# An antibody Fv against a PTS transporter IIB subunit

The target is subunit IIB of a PTS mannose/fructose/sorbose transporter from Erysipelotrichaceae: MQKVLISEIHQNREEETRMIRLLRIDERLIHGQVATTWTRQLGVNAIVVANDEAADNELVTMTLRMAAPPGIRVAVKNLRGAVNLLNDKRIADMKILIVADKPKDALELVRQVPGIPSVNIGNFGRVGDRHQRRSLTENFSASEEELEQLREMAELVRCEVQVLPTLPKRDLKQFL

The starting binder is an antibody Fv: VH: EVQLVESGGGLVQPGGSLRLSCAASGFTLSKFWIHWVRQAPGKGLEWVASIYKGGNQTSYADSVKGRFTISADTSKNTAYLQMNSLRAEDTAVYYCARPYQYALGYWGQGTLVTVSS VL: DIQMTQSPSSLSASVGDRVTITCRASQSIGSNLAWYQQKPGKAPKLLIYSADTLHSGVPSRFSGSRSGTDFTLTISSLQPEDFATYYCQQYYGSTLTFGQGTKVEIK

Predicted starting complex, target first:
């Protein structure tokens, strides 16, 4: 009876899975140099925008797709649709940046999408609100309701304040 | 001071039913996933079911689908595991747990369910 | 379902030894893996999450690592209080699965 060499039967295939690189809170979603810098630093090939208002507006959706760098796929989904997409096994080869514009939506994504490595707090809460918001940094302010959402989120996932990848990361808990 | 306290375990005959409770304190239960994990005597840990009440989502292990129902009552800050058509292999200590950093960071003390003639 | 294959099932070691426990996932799970310690009669206790991040209050002699779908828990210098059973657990998908456990006994 011939011996069979089995060394090649177990292909050492690196099983590809979708890889969420970051969830970013940015009230402008995808914009300018910030989007380009983050996509390059993270090595992503896709952005998932989770935003009900943007998903219901075809012109906003097109504008967001055009704001992304060449070669980056953009999906603009309402919150339920983003959760469904991110949990879909058919996106197994994607390296994903998720973007939401407010803490409420980010918290719900963290609750329903497993394996988000961290949440980045970018620009949030600077426009239109003054008496109901506490300024935490020059780029980041929050209402009491939003602070509670951020506290709950920090229990579930690592949260860091960092506007640009070249700036120091600061632990969100320091501001809470 | 997050706490989870299980109760409702006991001795039950095969084919019987039992309802377990997981009373939560120090957090709002409906805002987090609550998991049931069981451990048969001398055996490993087995995930049973999960609920996120605030999102109306549940998930079950194949071994309990159709027999167990997870639910929660937000006014009592309590999750429940209704166990029907119990079998000898359901004999275990049942823990409830809450996430921390996606992992199971908070656990109750467990409640024993014995399914025996 | 994602299966977690943990080895060894048990081991004996002396105080001061380096102990290594491994866990292999049946598919890619990224870093969505936790390690737990359980002592007799007690609930499990979270040691490590995200494959390599120590939970608060866990001694630095514990560490975790990942290589592809292989995950390792290391105790760099075993202490008497480390006598326990250790479990890995994946949380990548909608289901959670545990390894079968590794009982660590002190010689």
């Amino acid at each position: 009876m011939q011996k069979v060499l089995i060394s090649e039967i177990h292909q050492n295939r690196e099983e590809e899975t979708r890889m969420i690189r970051l969830l970013r809170i940015d009230e402008r979603l995808i914009h300018g140099q910030v989007a380009t810098t983050w996509t390059r630093q993270l090595g992503v090939n896709a952005i998932v925008v989770a935003n009900d208002e943007a998903a219901d507006n075809e012109l906003v959706t097109m504008t967001l797709r055009m704001a992304a760098p060449p070669g980056i796929r953009v999906a603009v989904k309402n919150l339920r649709g983003a959760v469904n997409l991110l949990n879909d096994k058919r996106i197994a080869d994607m390296k994903i940046l998720i973007v939401a514009d407010k803490p409420k939506d980010a918290l719900e994504l963290v609750r329903q999408v497993p394996g988000i490595p961290s949440v980045n707090i970018g620009n949030f809460g600077r426009v239109g609100d003054r008496h109901q918001r506490r300024s935490l940094t020059e780029n980041f302010s929050a209402s009491e309701e939003e602070l509670e959402q951020l506290r709950e989120m920090a229990e579930l996932v690592r949260c860091e304040v960092q506007v640009l990848p070249t700036l120091p990361k600061r632990d969100l808990k320091q501001f809470l | 001071e997050v706490q989870l306290v299980e109760s409702g375990g006991g001795l039950v005959q095969p084919g019987g039913s039992l309802r377990l409770s997981c009373a939560a304190s120090g957090f709002t239960l409906s805002k987090f996933w609550i998991h049931w994990v069981r451990q048969a005597p001398g055996k490993g840990l087995e995930w049973v079911a999960s609920i996120y009440k605030g999102g109306n989502q549940t998930s079950y292990a194949d071994s309990v689908k159709g027999r167990f129902t997870i639910s929660a009552d937000t006014s009592k800050n309590t999750a429940y595991l209704q166990m029907n058509s119990l079998r000898a292999e359901d004999t275990a200590v049942y823990y409830c747990a809450r996430p921390y950093q996606y992992a199971l960071g908070y656990w109750g003390q467990g409640t024993l369910v014995t399914v025996s003639s | 379902d994602i299966q977690m294959t943990q080895s060894p099932s048990s081991l004996s070691a002396s105080v001061g030894d380096r102990v290594t426990i491994t866990c292999r996932a049946s598919q890619s799970i990224g870093s969505n893996l936790a390690w737990y310690q359980q002592k007799p009669g007690k609930a499990p206790k979270l040691l490590i999450y995200s494959a390599d991040t120590l939970h608060s209050g866990v001694p630095s002699r514990f560490s975790g690592s990942r290589s592809g779908t292989d995950f390792t828990l290391t105790i760099s210098s075993l202490q008497p209080e480390d006598f326990a059973t250790y479990y890995c657990q994946q949380y990548y998908g909608s289901t959670l699965t545990f390894g079968q456990g590794t009982k660590v006994e002190i010689k």

Binder residues carry the prefix H: or L: for the heavy or light chain, and target residues carry none. Numbering is sequential along each chain. All structures and binding outcomes described here are computed, and none has been measured.

The site centres on two stretches of the target, Glu108 to Ile116 and Glu152 to Arg158, each running from a helix into a loop. In the starting model, H:Gln101 and H:Tyr102 of CDR-H3 hydrogen-bond to their backbone, and the tyrosine lies against Val110, Pro114, Ile116 and Val157. H:Arg98 forms a salt bridge with Glu155. Each trial is compared with the reference, the best design so far, which is initially the starting Fv.

## The heavy chain around Arg111 and Gln112

Trial 1 makes the replacement H:Lys31→Leu. The lysine forms a salt bridge with Glu152, and its backbone hydrogen-bonds to Arg111. Introduced into the reference, leucine produces a large loss in predicted binding. The Fv can no longer be placed reliably, so no new contacts can be described. Losing the charge that pairs with Glu152 is a plausible cause.

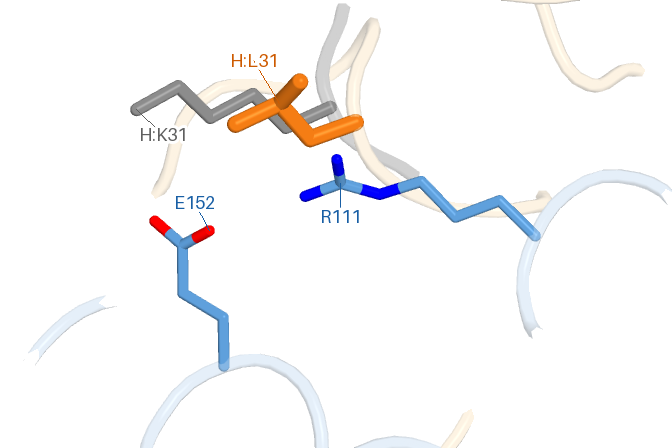
H:Lys31→Leu beside Arg111 and Glu152, with the old side chain in gray, the new one in orange and target residues in blue. The close-ups each come from a single predicted structure, whose polar contacts are dashed; the discussion ignores those that don't recur across predictions.

Trial 2, H:Gln57→Leu, replaces a side chain that hydrogen-bonds to Gln112. According to the model, it likely diminishes binding. Leucine still rests against Gln112 but has no polar group, which suggests that nonpolar contact alone is a poor substitute for the amide.

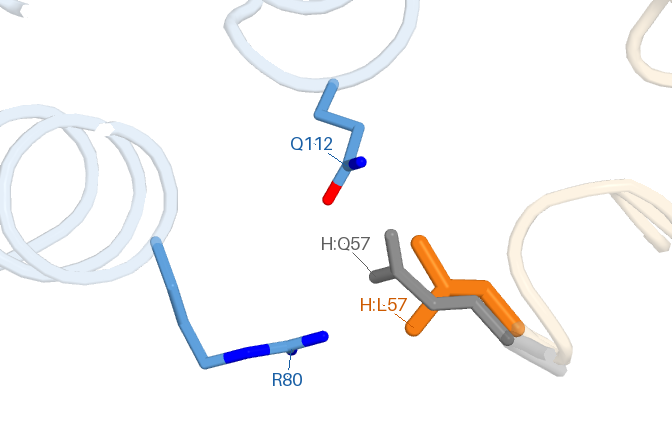
H:Gln57→Leu with Arg80 and Gln112.

Trial 3 tests H:Tyr52→Arg. The tyrosine hydrogen-bonds to Glu108 and lies across Glu108, Arg111 and Gln112. Arginine makes predicted binding much weaker, and no dependable arrangement of the complex emerges. Although it could in principle pair with Glu108, it probably sacrifices the fit of the ring and brings positive charge close to Arg111. The starting Fv remains the reference.

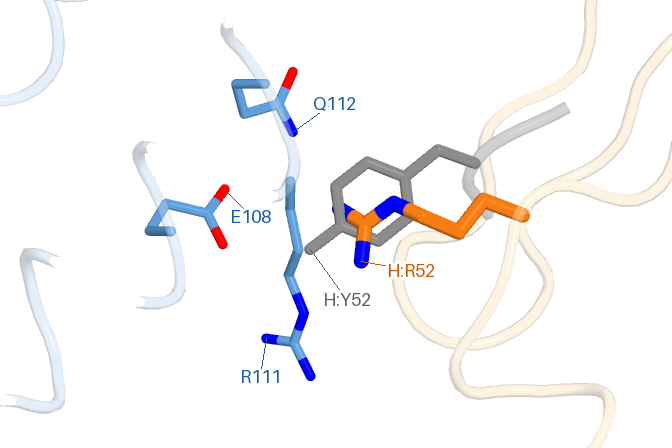
H:Tyr52→Arg with Glu108, Arg111 and Gln112.

## The light-chain rim and the Leu156 patch

Trial 4, L:Ser28→Val, alters a CDR-L1 residue that only grazes Thr17. It produces a gain in predicted binding, and the variant becomes the reference. Valine makes no persistent contact with the target in this model, so the contacts do not explain the gain.

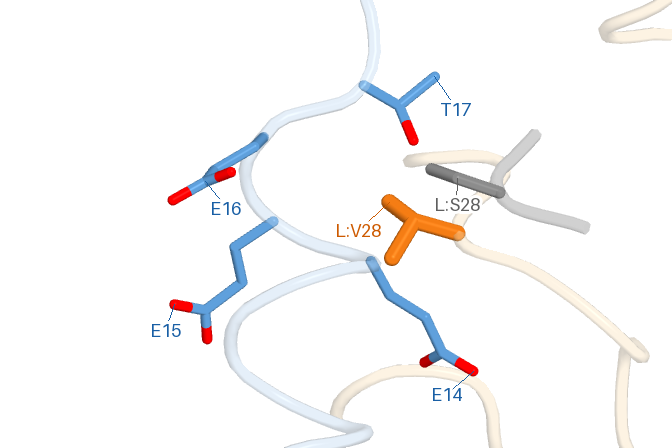
L:Ser28→Val with Glu14, Glu15, Glu16 and Thr17.

Trial 5 combines H:Phe32→Tyr and L:Gly93→Thr. The phenylalanine rests against Leu156, and the glycine makes marginal contact with Pro114. The model indicates that the pair likely enhances binding, and both are carried forward. Each new residue keeps the contact of its predecessor, leaving the cause unclear, and neither can be credited alone.

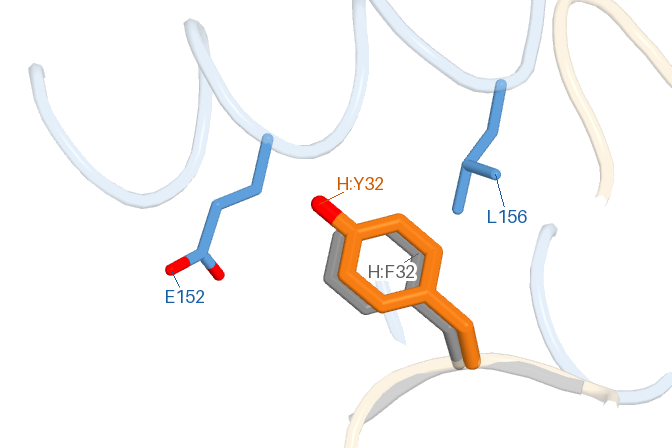
H:Phe32→Tyr with Glu152 and Leu156.

Trial 6 pairs H:Gly55→Gln with H:Pro99→Tyr. The glycine, in CDR-H2, has no lasting target contact, whereas the proline, in CDR-H3, sits against Leu156. Together the replacements make predicted binding much weaker, and the position of the Fv becomes uncertain. Tyrosine may crowd Leu156, or losing glycine may strain CDR-H2; this trial cannot separate the two.

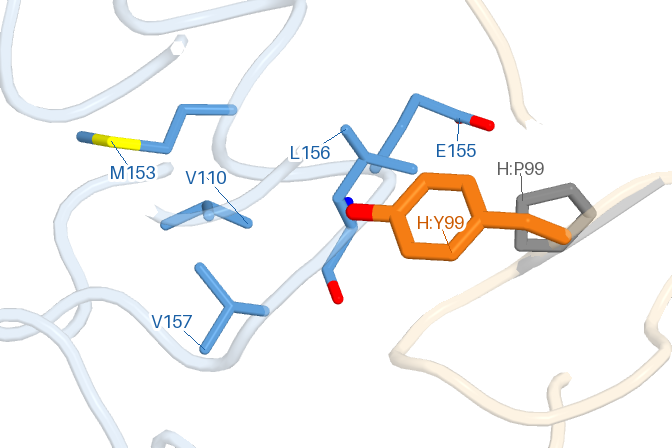
H:Pro99→Tyr, laid onto the pose of the reference, with Val110, Met153, Glu155, Leu156 and Val157.

## The light chain and the target loops

Trial 7 makes L:Val28→Ser and L:Thr93→Ser. In the current reference, the valine brushes Glu14, Thr17 and Met19, and the threonine brushes Pro114. The pair produces essentially no net change in computed binding and is not kept. L:Ser28 grazes Thr17, while L:Ser93 has no consistent partner, so the faint contacts given up appear to matter little.

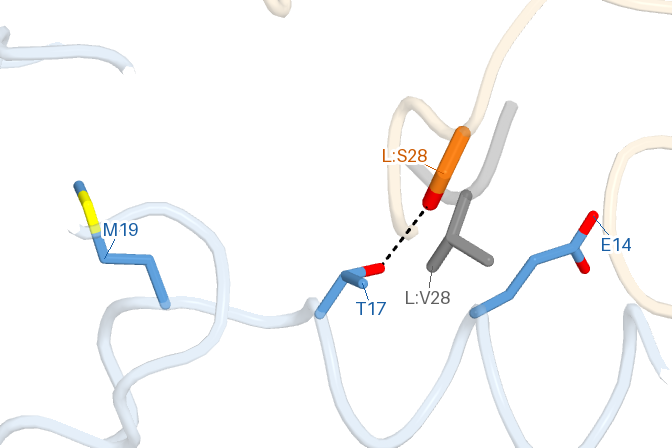
L:Val28→Ser with Glu14, Thr17 and Met19.

Trial 8, L:Asn32→Phe, enlarges a CDR-L1 residue that just reaches Gly115. By the model's account, it likely diminishes binding greatly. Phenylalanine lies against Gly115, Ile116 and Pro117, so a wider contact need not be a better one. The ring may cover polar backbone groups or disturb the loop that H:Tyr102 also engages.

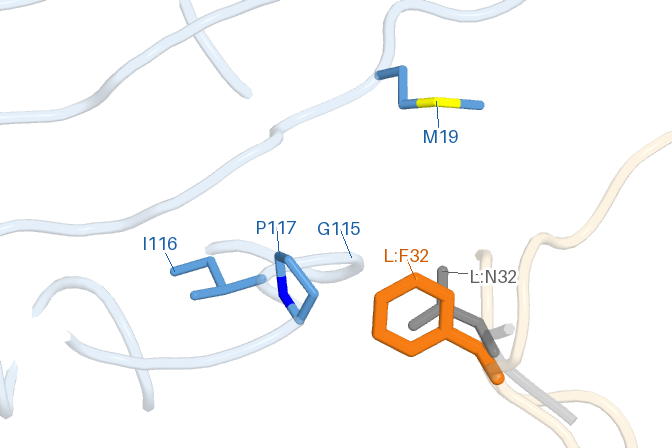
L:Asn32→Phe with Met19, Gly115, Ile116 and Pro117.

Trial 9 tests L:Tyr92→Glu in CDR-L3, where the tyrosine hydrogen-bonds to both the backbone and the side chain of Arg18. Predicted binding is about the same, and the reference stands. Glutamate loses these bonds and only skims Pro114, without forming a salt bridge to Arg18. The tyrosine's bonds may therefore bring little net benefit.

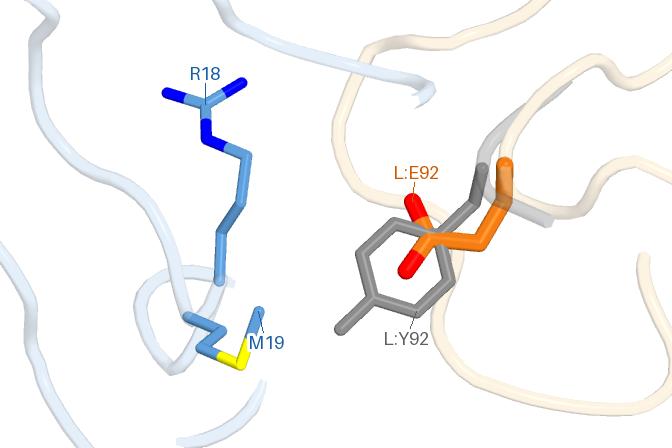
L:Tyr92→Glu with Arg18 and Met19.

Trial 10, L:Val28→Ile, adds a carbon to the side chain that lightly meets Glu14, Thr17 and Met19. It produces no appreciable change in modelled binding, and valine stays. Isoleucine has only a glancing contact with Thr17, so its extra bulk apparently finds nothing to fill.

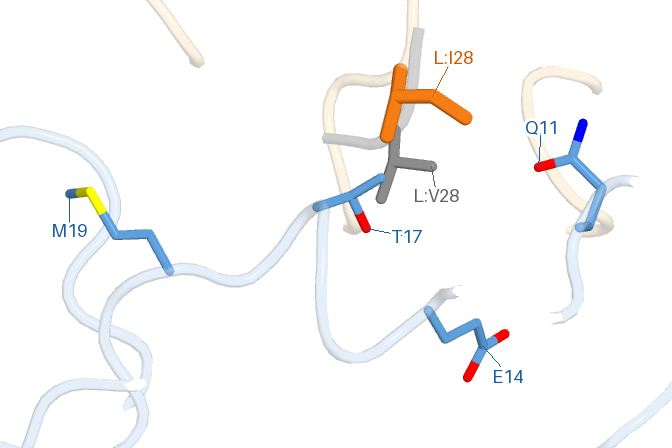
L:Val28→Ile with Gln11, Glu14, Thr17 and Met19.

## The heavy chain against the two helices

Trial 11 combines H:Trp33→Gln and H:Tyr52→His. The tryptophan hydrogen-bonds to the backbone of Arg111, while the tyrosine bonds to Glu108 and covers Glu108, Arg111 and Gln112. The model suggests that the pair likely diminishes binding by a wide margin. Glutamine preserves the backbone bond, but histidine retains only the contact with Arg111, and H:Pro99 loses its contact with Leu156. These losses cast suspicion on histidine, although this trial alone cannot assign the cause.

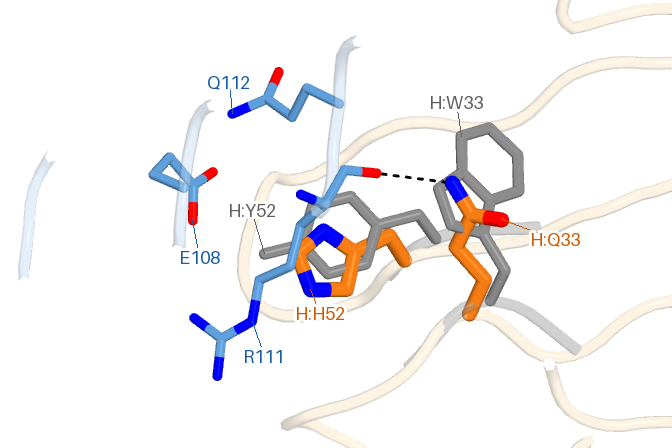
H:Tyr52→His and H:Trp33→Gln with Glu108, Arg111 and Gln112.

Trial 12, H:Pro99→Trp, changes only the proline that meets Leu156 in the reference. It makes predicted binding much weaker and yields no trustworthy structure of the complex. As with tyrosine in trial 6, a large ring may not fit here, or CDR-H3 may depend on the backbone restraint that proline supplies.

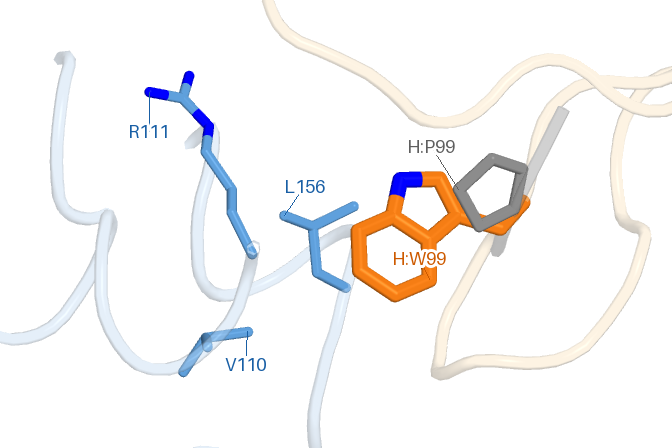
H:Pro99→Trp with Val110, Arg111 and Leu156.

Trial 13 makes H:Trp33→Gln alone, again replacing the indole that bonds to the Arg111 backbone. Introduced into the reference, it produces a gain in predicted binding and is carried forward. Glutamine keeps the bond, H:Gln57 trades its hydrogen bond to Gln112 for close packing, and H:Lys31 comes near the like charge of Arg111. These shifts do not obviously explain the gain, though a smaller donor may let the Fv seat more easily. The result also points to H:Tyr52→His as the source of the loss in trial 11.

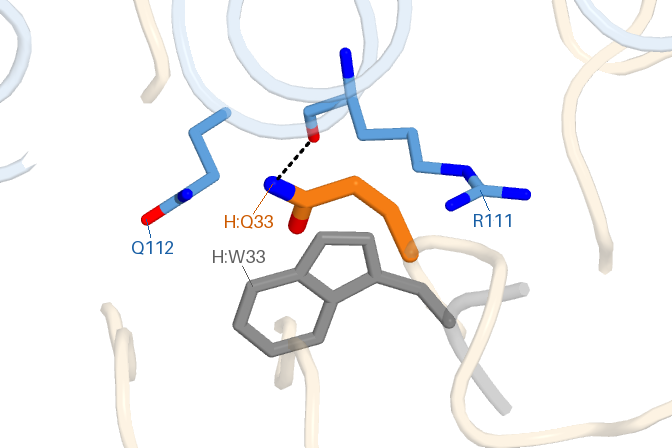
H:Trp33→Gln with Arg111 and Gln112.

## The loops around Arg18 and Arg158

Trial 14, L:Thr93→Met, lengthens a residue in slight contact with Pro114. In the model it likely has no effect on binding, and threonine is retained. Methionine grazes Arg18, Asn87 and Pro114, while hydrogen bonds appear between H:Gln57 and Gln112 and between L:Tyr92 and Thr17. These bring no evident benefit, and the position seems tolerant.

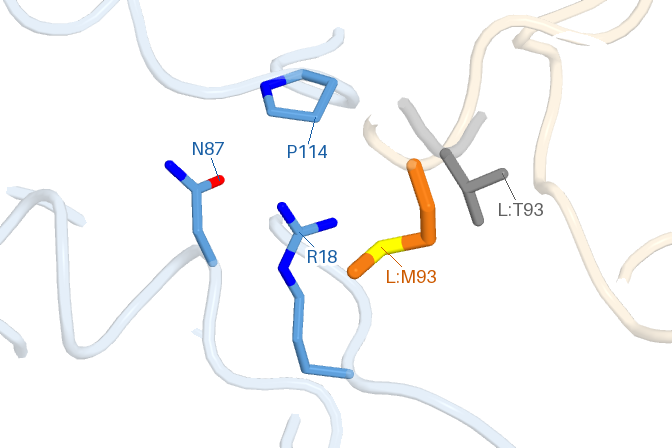
L:Thr93→Met with Arg18, Asn87 and Pro114.

Trial 15 tests L:Tyr92→His. In the present reference, the tyrosine hydrogen-bonds to the backbone of Arg18. Histidine makes predicted binding stronger, and this design becomes the reference. It keeps that bond, adds one to Thr17 and rests against Met19. Nearby, L:Gln27 gains a bond to Thr17 and L:Asn32 settles against Gly115. The compact ring, able to donate and accept hydrogen bonds, probably fits this loop more closely than tyrosine or glutamate.

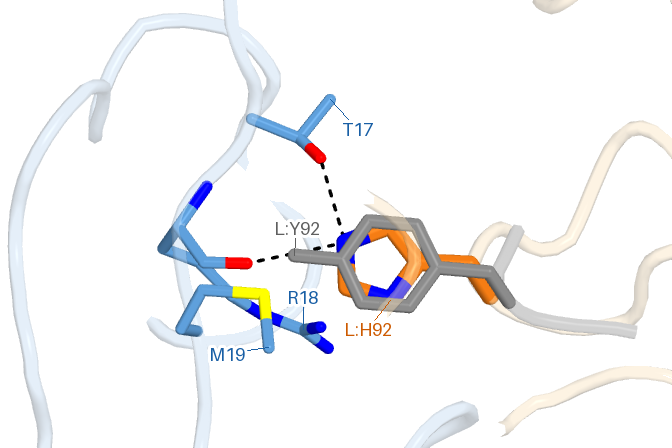
L:Tyr92→His with Thr17, Arg18 and Met19.

Trial 16 pairs H:Gln101→Lys with L:Ser50→His. The glutamine hydrogen-bonds to the backbone of Ala154, Glu155 and Arg158 and lies against Val157; the serine, in CDR-L2, just reaches Arg158. According to the model, the pair likely diminishes binding severely, and no reliable placement is found. Lysine probably cannot reproduce the amide's bonds at the end of this helix, but a contribution from histidine cannot be excluded.

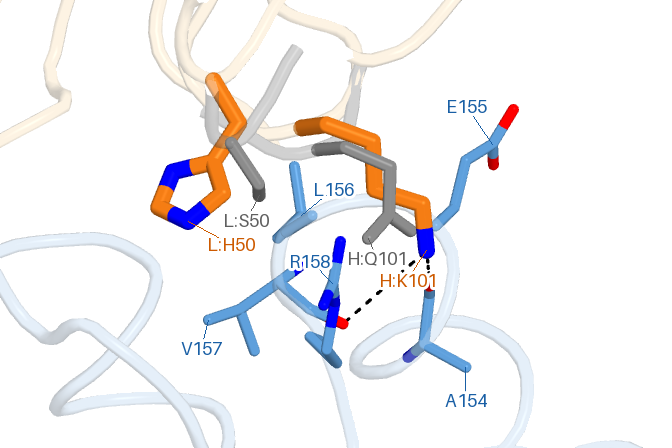
H:Gln101→Lys and L:Ser50→His with Ala154, Glu155, Leu156, Val157 and Arg158.

Trial 17, L:Val28→Ser, removes a valine that now sits against Met19. It produces essentially no net change in predicted binding, so the reference is kept. Serine lightly touches Glu16, Thr17 and Met19, and L:Gln27 gains a bond to the Thr17 backbone, which may compensate. Together with trial 7, this suggests that the advantage of valine in trial 4 depends on the surrounding sequence.

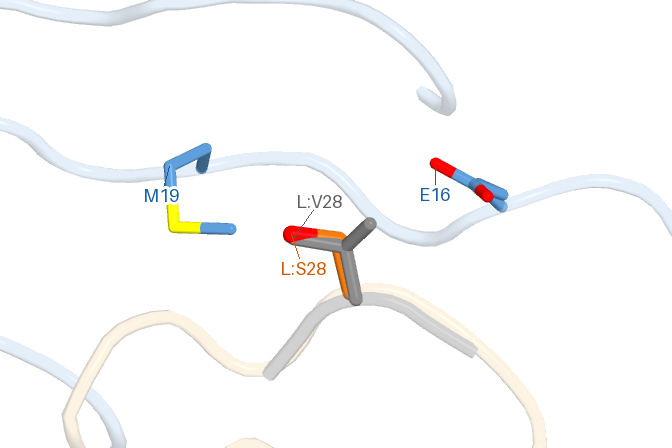
L:Val28→Ser with Glu16 and Met19.

## The interface as a whole

The best design is that of trial 15, which is predicted to bind far better than the starting Fv. It carries H:Phe32→Tyr, H:Trp33→Gln, L:Ser28→Val, L:Tyr92→His and L:Gly93→Thr, and its interface is modelled with confidence.

Its sequence is: VH: EVQLVESGGGLVQPGGSLRLSCAASGFTLSKYQIHWVRQAPGKGLEWVASIYKGGNQTSYADSVKGRFTISADTSKNTAYLQMNSLRAEDTAVYYCARPYQYALGYWGQGTLVTVSS VL: DIQMTQSPSSLSASVGDRVTITCRASQVIGSNLAWYQQKPGKAPKLLIYSADTLHSGVPSRFSGSRSGTDFTLTISSLQPEDFATYYCQQYHTSTLTFGQGTKVEIK

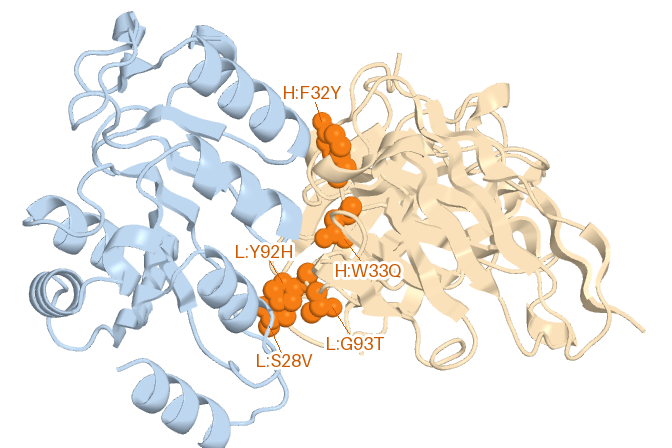
The final complex, with the target in pale blue, the binder in pale orange and the side chains that differ from the start as orange spheres.

The predictions favor a binder anchored by its heavy chain at the ends of the two helices. H:Gln101 supplies an amide for the target backbone, and H:Tyr102 an aromatic ring for the nonpolar patch, while H:Arg98 and H:Tyr100 engage Glu155. The last three are never varied, so their roles are inferred from the structure alone. Around this core, the preferred residues are a positive H:Lys31 for Glu152, an aromatic H:Tyr32 and a compact H:Pro99 for Leu156, and H:Tyr52 for Glu108, Arg111 and Gln112. The amides of H:Gln33 and H:Gln57 suit the Arg111 backbone and Gln112, respectively.

On the light chain, the predictions favor the small polar ring of L:His92 against Thr17, Arg18 and Met19, whereas positions L:28 and L:93 accept several side chains. They disfavor large aromatic residues at H:99 and L:32, leucine in place of the polar residues at H:31 and H:57, and arginine or histidine at H:52. Lysine at H:101 is also suspect, though it is tested only alongside another replacement.